# Editing a nanobody against a bacterial prolyl isomerase

The target is a bacterial peptidyl-prolyl cis-trans isomerase, an enzyme that helps peptide bonds preceding proline switch conformation. The site is a pocket rich in aromatic side chains, bordered by loops.

Target sequence: MAAAPTTEKLPSGVIVEHVTQGTGAQPAADDVVKVNYRGTLPNGTEFDSSAKHGGPATFPLNRVIPCWTQGVQKMKVGGKAKLTCPAATAYGERGVGPIPPNTDLTFEVELVGIVK

Starting nanobody: QVQLVEYGGGSVQAGGYLRLSCVASGSTSSIHWMGWYRQAPGKERELVASITNDGTIYYADSVKGRFTISRDNAKNTVYLQMNSLKPEDTAVYYCAAGDHIILGDLYWGQGTQVTVSS

Computed backbone of the complex, before any changes:
Amino acid sequence: MAAAPTTEKLPSGVIVEHVTQGTGAQPAADDVVKVNYRGTLPNGTEFDSSAKHGGPATFPLNRVIPCWTQGVQKMKVGGKAKLTCPAATAYGERGVGPIPPNTDLTFEVELVGIVK
Amino acid sequence: QVQLVEYGGGSVQAGGYLRLSCVASGSTSSIHWMGWYRQAPGKERELVASITNDGTIYYADSVKGRFTISRDNAKNTVYLQMNSLKPEDTAVYYCAAGDHIILGDLYWGQGTQVTVSS
């Protein structure tokens, strides 16, 4: 049974909603993580996913958008969480690729593992 | 490494058209989207249009209906057809590309000047 609170709001405004609590290791900011993910715009449009890249992807947590650096550190391996990313913790006023300026993002993230 | 080179800039009269192209070379298998930004004097660089490998397209409101982005995946090339040009479109246009959106790093071209005279 899940016992911990399922939602955390971080000082930056990032919200971590734990859908499934993981039981494995918890990553630190300097770890490389392996994840499945799906990113959506506020209107629900998917802008990216790990499936579009052929399956689970690996990212150094210190090289991703701040929302992920902060939010994924709250997860444990085996867990799934919904991250709500204020624009300031994502791509801010400039935008990137399919993401317009000043756009809050939502990610569904499954932490598959930590790569050593 | 990925290198991006822009082509097609120049000067035109208002109401005219230009077509920009951007050719990517190097480790291009890691590119999952390409796009165009522009920077007018004294302003921040702004996203104009982008296209992902699967064909998802974004346009800034200021260019919708006038600009069209397209790509040729076999040539690692993205195009920006700019119609009904206005003096307000005057800027240096930069090609950009990225891998996974989550990664913060982008590749940038050196830019090409577009000047629209009234």

Numbering is sequential along each chain, without an antibody scheme. The binder's CDR3 loop reaches into the pocket around target F59, W68 and Y91, while CDR1 and CDR2 meet the rim.

None of these binders has been made or tested, so all structures and binding effects are predictions. Each step edits the best design so far and is compared with it; only improvements carry forward.

## I to W at position 101, L to H at position 106

In CDR3, binder I101 rests against target F47, D48, Y91, P98 and I99, and binder L106 against V96. Is this variant predicted to bind more weakly or more strongly?

More weakly, the prediction suggests. No reliable pose emerges. Tryptophan may overfill the space at 101, though either edit could be responsible.

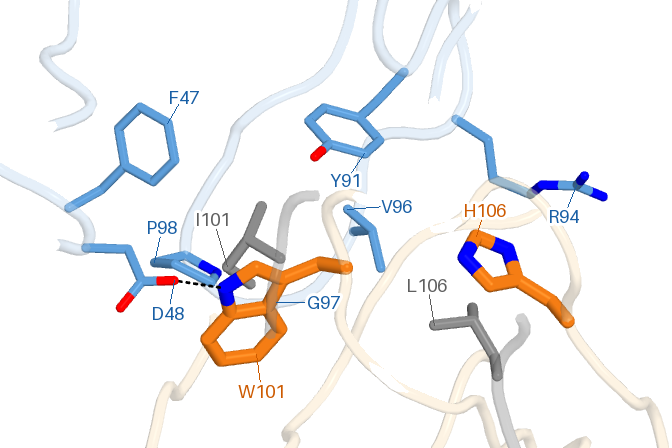
I to W at 101 and L to H at 106 near target F47, Y91 and V96, with old side chains gray, new ones orange and target residues blue. Dashes in these pictures mark polar contacts in a single prediction; only those that persist from model to model count as bonds in the text.

## S to I at position 50, I to L at position 102, G to K at position 104

Binder S50, in CDR2, hydrogen-bonds to target G97's backbone. Binder I102 sits among target Y37, F59, V64, W68 and F107, and binder G104 pairs backbones with R63. Is this variant expected to bind more tightly?

No, less tightly, by prediction, and its placement is uncertain. Losing the serine hydroxyl, reshaping 102 or bringing lysine near target R63 could each hurt.

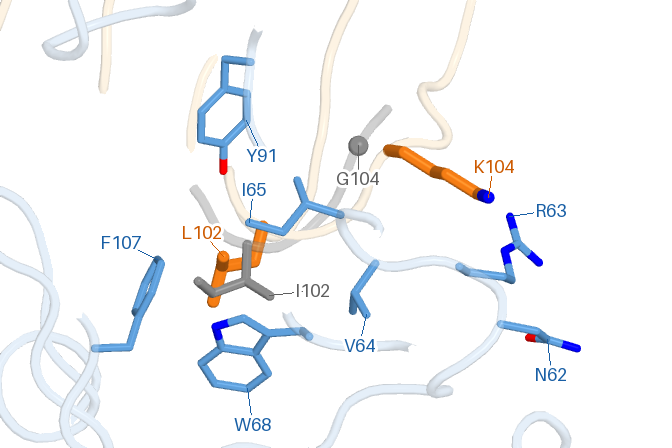
I to L at 102 and G to K at 104 near target R63, V64 and W68.

## W to S at position 33

Binder W33, in CDR1, lies against target V96 and G97. Does the serine variant lose or gain predicted affinity?

It loses predicted affinity, and no convincing complex forms. The broad indole probably supports this target loop in a way tiny serine cannot.

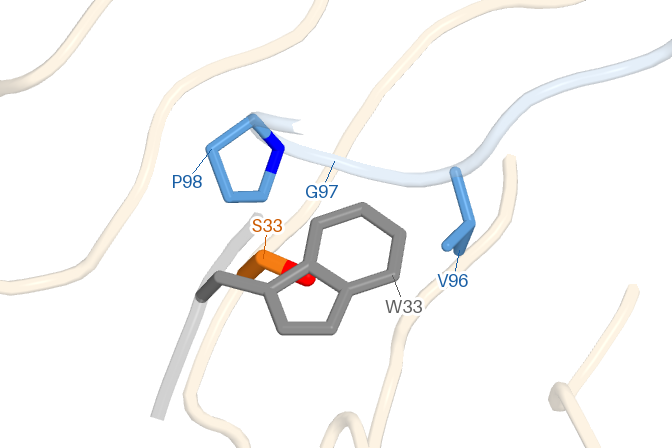
W to S at 33 beside target V96, G97 and P98.

## H to R at position 100, I to Y at position 102

Binder H100 touches target Y37, H53 and F59, hydrogen-bonding to H53, while binder I102 occupies the aromatic pocket. Do these edits weaken or strengthen the modelled association?

They weaken it in the model, leaving no dependable pose. Tyrosine may crowd the pocket, or arginine may suit its aromatic edge poorly.

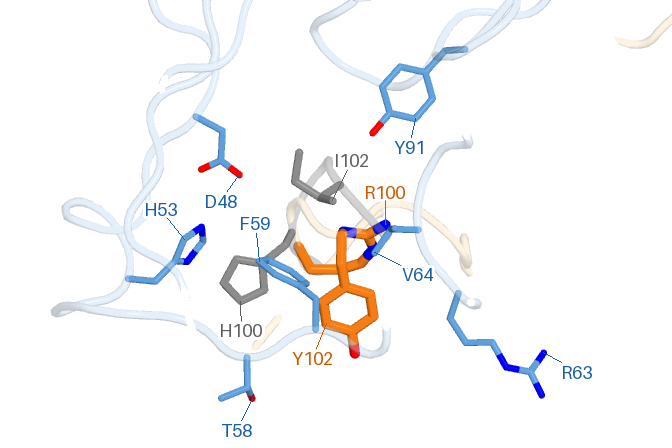
H to R at 100 and I to Y at 102 near target H53, F59 and V64.

## H to Y at position 100, I to V at position 101, G to P at position 104

Binder H100 meets target H53, binder I101 lies between F47 and I99, and binder G104 bonds to R63's backbone. Is this a gain or a loss for predicted binding?

Seemingly a large predicted gain, so all three edits carry forward. Y100 gives up the H53 hydrogen bond but reaches target A57. V101 keeps its backbone bonds to target D48 and Y91. P104 trades the R63 bond for packing on target V64 and Y91. Better nonpolar fit and a stiffer loop may explain it, but no edit earns the credit alone.

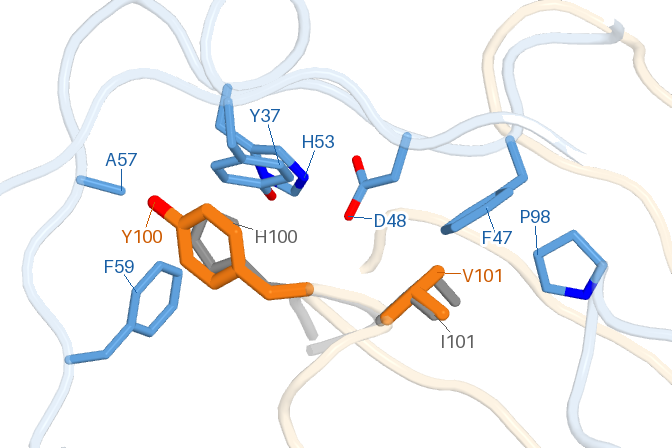
H to Y at 100 and I to V at 101 near target F47, H53, A57 and F59.

## D to Y at position 99, I to V at position 102

In CDR3, binder D99 hydrogen-bonds to target H53, and binder I102 now touches F59, V64, I65, W68 and F107. Would this variant be expected to bind more weakly or more strongly?

More strongly, by prediction, and both edits stay. Y99 keeps the hydrogen bond and adds packing against H53. V102 retains target F59, W68 and F107, while binder L103 takes over contact with V64. The added ring may help, as may a roomier fit.

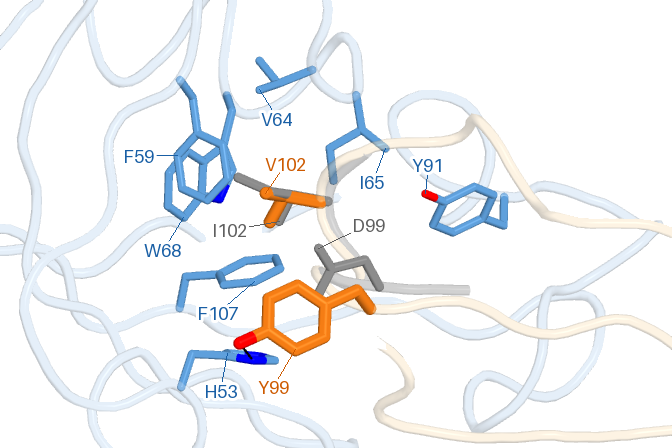
D to Y at 99 and I to V at 102 near target H53, F59 and W68.

## T to L at position 56

Binder T56, in CDR2, has no lasting contact with the target. Does leucine make predicted binding tighter?

Yes, predicted binding is much tighter, and this becomes the best design so far. L56 settles against target T45 and F47. Its longer nonpolar side chain probably covers surface that threonine cannot reach.

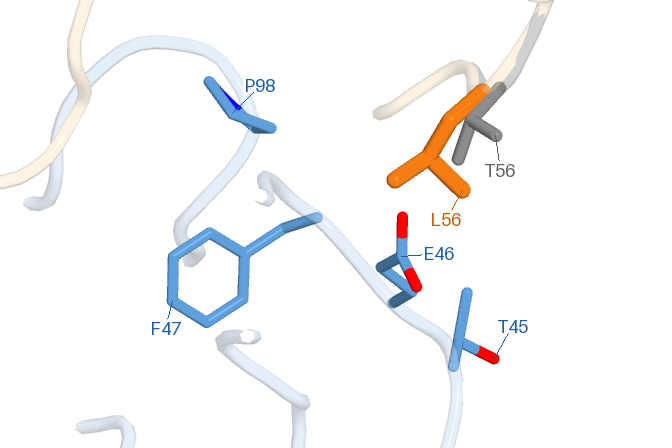
T to L at 56 beside target T45 and F47.

## L to P at position 56, V to T at position 102

Binder L56 covers target T45 and F47; binder V102 contacts F59, W68 and F107. Does this variant lose or gain computed affinity?

It loses a great deal of predicted affinity. P56 falls out of contact, and T102 loses target F59. Both uncovering the rim and placing a hydroxyl in a greasy pocket are plausible costs.

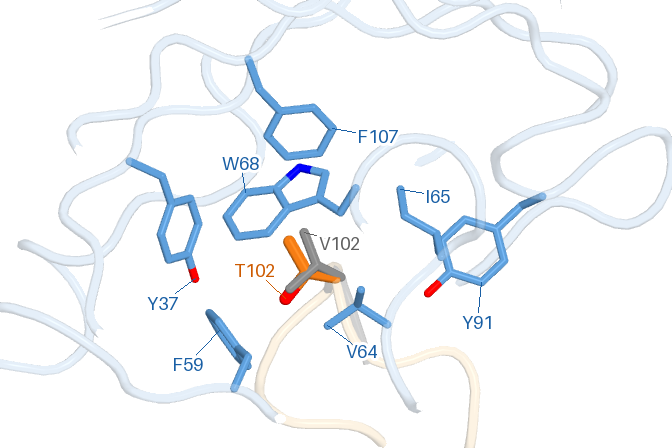
V to T at 102 among target F59, W68 and F107.

## Y to V at position 58

Binder Y58, in CDR2, lies against target P100 and P101. Is valine predicted to weaken or strengthen the association?

The model says it weakens it. V58 touches target P98 and P100 but misses P101, and binder L47 loses V96. A flat aromatic face probably suits these proline rings better.

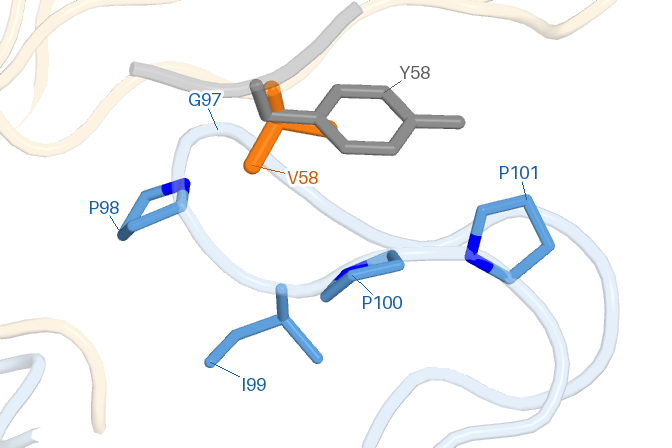
Y to V at 58 beside target P98, P100 and P101.

## Y to D at position 100, L to G at position 106

Binder Y100 packs against target H53, A57 and F59, and binder L106 against V96. Is this a predicted gain or a loss?

Seemingly a loss in predicted binding. D100 hydrogen-bonds to target Y37 and H53 but sits near the likewise negative D48, and G106 loses contact. Repulsion and lost packing may outweigh the new bonds.

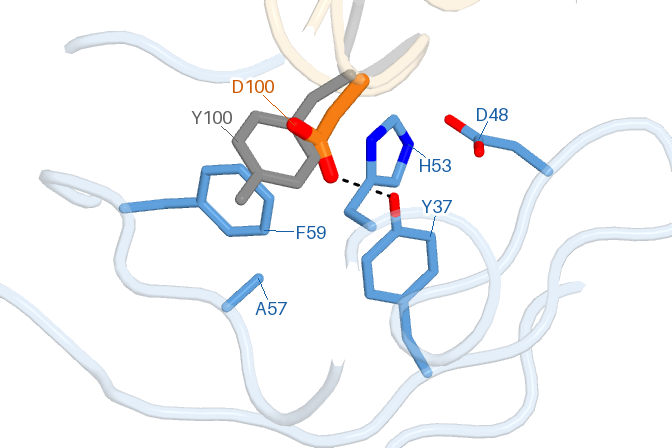
Y to D at 100 near target Y37, D48 and H53.

## Y to S at position 100

Binder Y100 still spans target H53, A57 and F59. Is the serine variant predicted to bind more weakly or more strongly?

More weakly, according to the model. S100 hydrogen-bonds to target Y37 and D48 but keeps only the F59 packing, and binder Y99 loses its bond to H53. Even without a charge clash, polar bonds apparently cannot replace the ring.

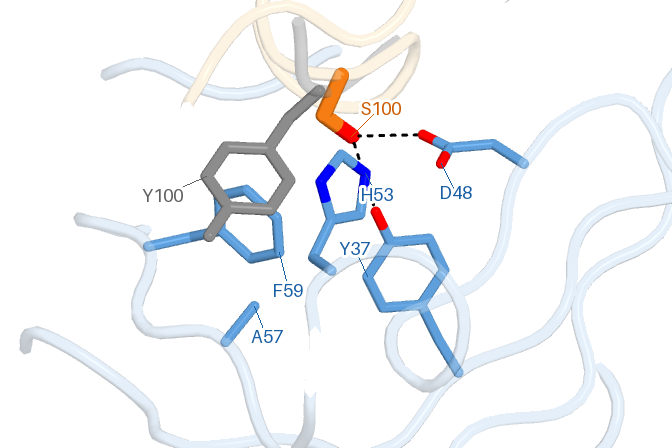
Y to S at 100 near target Y37, D48 and F59.

## L to A at position 56

Binder L56 rests on target T45 and F47. Is the alanine variant expected to bind more tightly?

No, far less tightly in the prediction. A56 makes no consistent contact, suggesting that this position needs reach as well as nonpolar character.

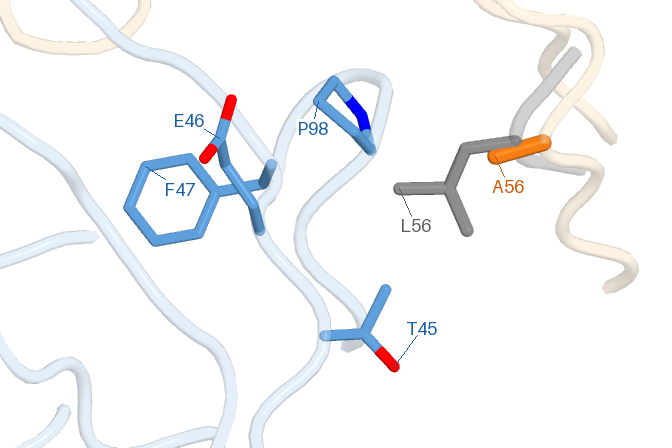
L to A at 56 beside target T45 and F47.

## V to W at position 101

Binder V101 nestles among target F47, D48, P98 and I99. Does the tryptophan variant lose or gain modelled affinity?

Predicted affinity falls sharply, with no trustworthy pose. A space that accepts valine or isoleucine is probably too small for an indole.

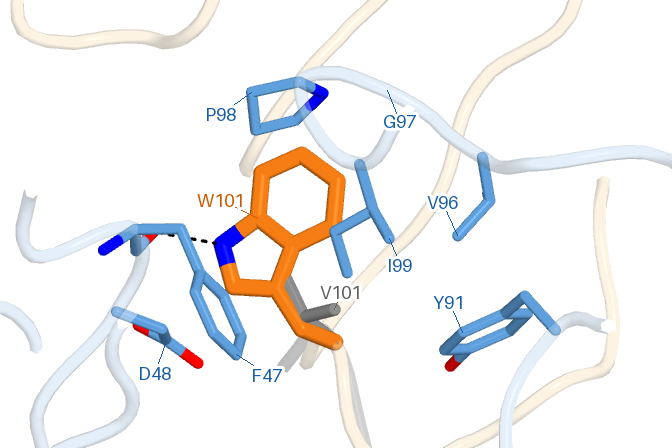
V to W at 101 near target F47, Y91 and I99.

## Y to Q at position 99, Y to F at position 100, P to W at position 104

Binder Y99 and Y100 both meet target H53, while binder P104 touches V64 and Y91. Do these edits weaken or strengthen the predicted association?

They weaken it greatly in the model. Q99 only grazes target D48 and H53, whereas F100 keeps tyrosine's partners. W104 reaches target I65 and P66 and bonds to R63's backbone, but binder L103 loses R63 and V64. The missing ring at 99 and a disturbed loop are possible causes.

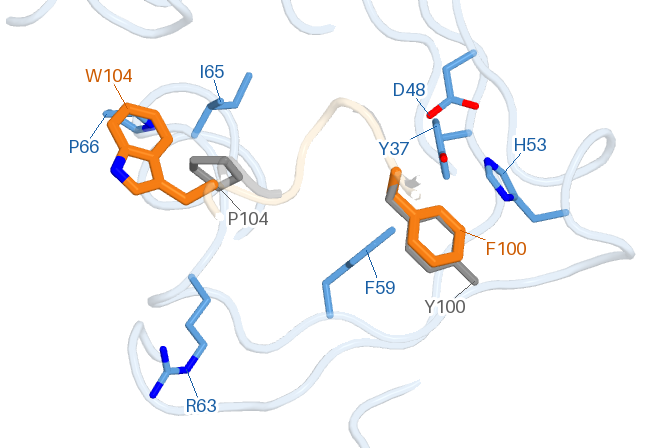
Y to F at 100 and P to W at 104 near target H53, F59, I65 and P66.

## Y to F at position 100, P to V at position 104

Binder Y100 contacts target H53, A57 and F59; binder P104 contacts V64 and Y91. Is this pair a gain or a loss for computed binding?

Seemingly a predicted loss. F100 keeps the same neighbors. V104 bonds to target R63's backbone and touches R63, V64 and I65, but leaves Y91. The contacts offer no clear explanation; proline's rigidity or tyrosine's hydroxyl may matter.

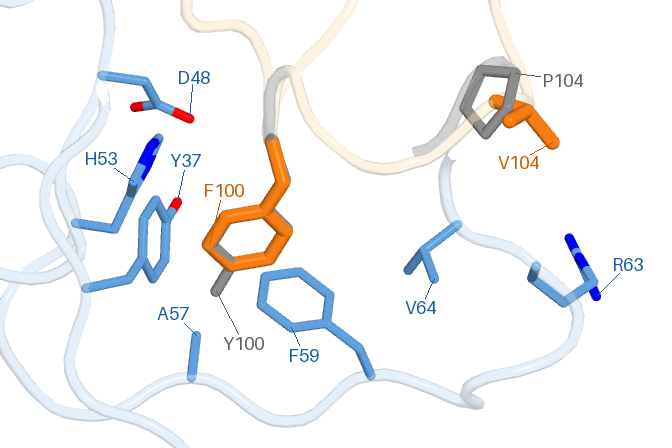
Y to F at 100 and P to V at 104 near target H53, F59, R63 and V64.

## L to T at position 56, Y to E at position 99, V to I at position 102

Binder L56 covers target T45 and F47, binder Y99 meets H53, and binder V102 sits against W68. Would this variant be expected to bind more weakly or more strongly?

More weakly, the prediction suggests. T56 just brushes target T45, and E99 hardly reaches D48 and H53. I102 regains target V64 and I65, while binder L103 loses R63 and V64. Shortening 56 probably contributes, given the earlier single edits there.

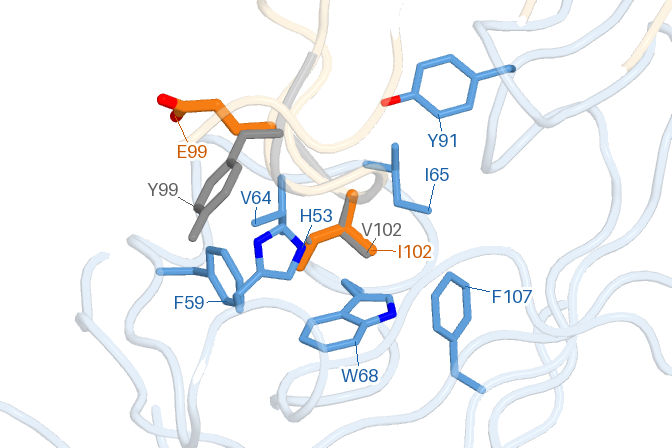
Y to E at 99 and V to I at 102 near target H53, V64 and W68.

## S to N at position 50, Y to T at position 58, D to Y at position 105

Binder S50 hydrogen-bonds to target G97, binder Y58 covers P100 and P101, and binder D105, in CDR3, forms a salt bridge with R63. Is this variant predicted to bind more tightly?

No, less tightly, by prediction. N50 touches target G97 and P98 without the hydrogen bond. T58 bonds to target P98's backbone but loses P101, and Y105 forfeits the salt bridge. Any of these losses could contribute.

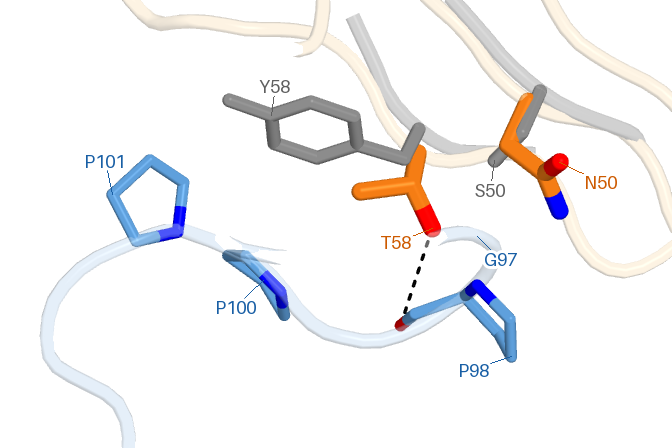
S to N at 50 and Y to T at 58 near target G97, P98, P100 and P101.

## What this target wants from a binder

The best design overall carries L56, Y99, Y100, V101, V102 and P104. It has a confidently modelled interface and is predicted to bind far better than the start.

Final sequence: QVQLVEYGGGSVQAGGYLRLSCVASGSTSSIHWMGWYRQAPGKERELVASITNDGLIYYADSVKGRFTISRDNAKNTVYLQMNSLKPEDTAVYYCAAGYYVVLPDLYWGQGTQVTVSS

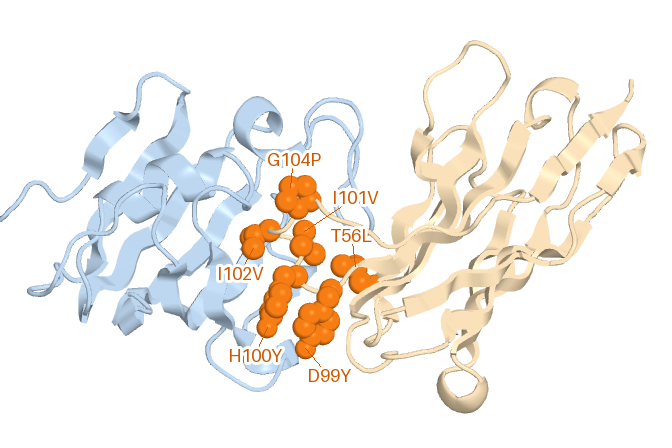
The final complex, with the target pale blue, the binder pale orange and side chains that differ from the start as orange spheres.

In the pocket, the predictions favor compact nonpolar side chains at binder 101 and 102, whose backbones bond to target D48, Y91 and I65. Around the rim they favor broad or long ones: binder W33 against target V96 to P98, L56 against T45 and F47, Y58 against P100 and P101, and Y100 against H53, A57 and F59. Binder S50, Y99, P104 and D105 also look worth keeping, though they were changed only alongside other positions.

The predictions argue against tryptophan at binder 101, against shrinking 33, 56 or 58, and against trading the ring at 100 for a small polar group, even one that makes new hydrogen bonds.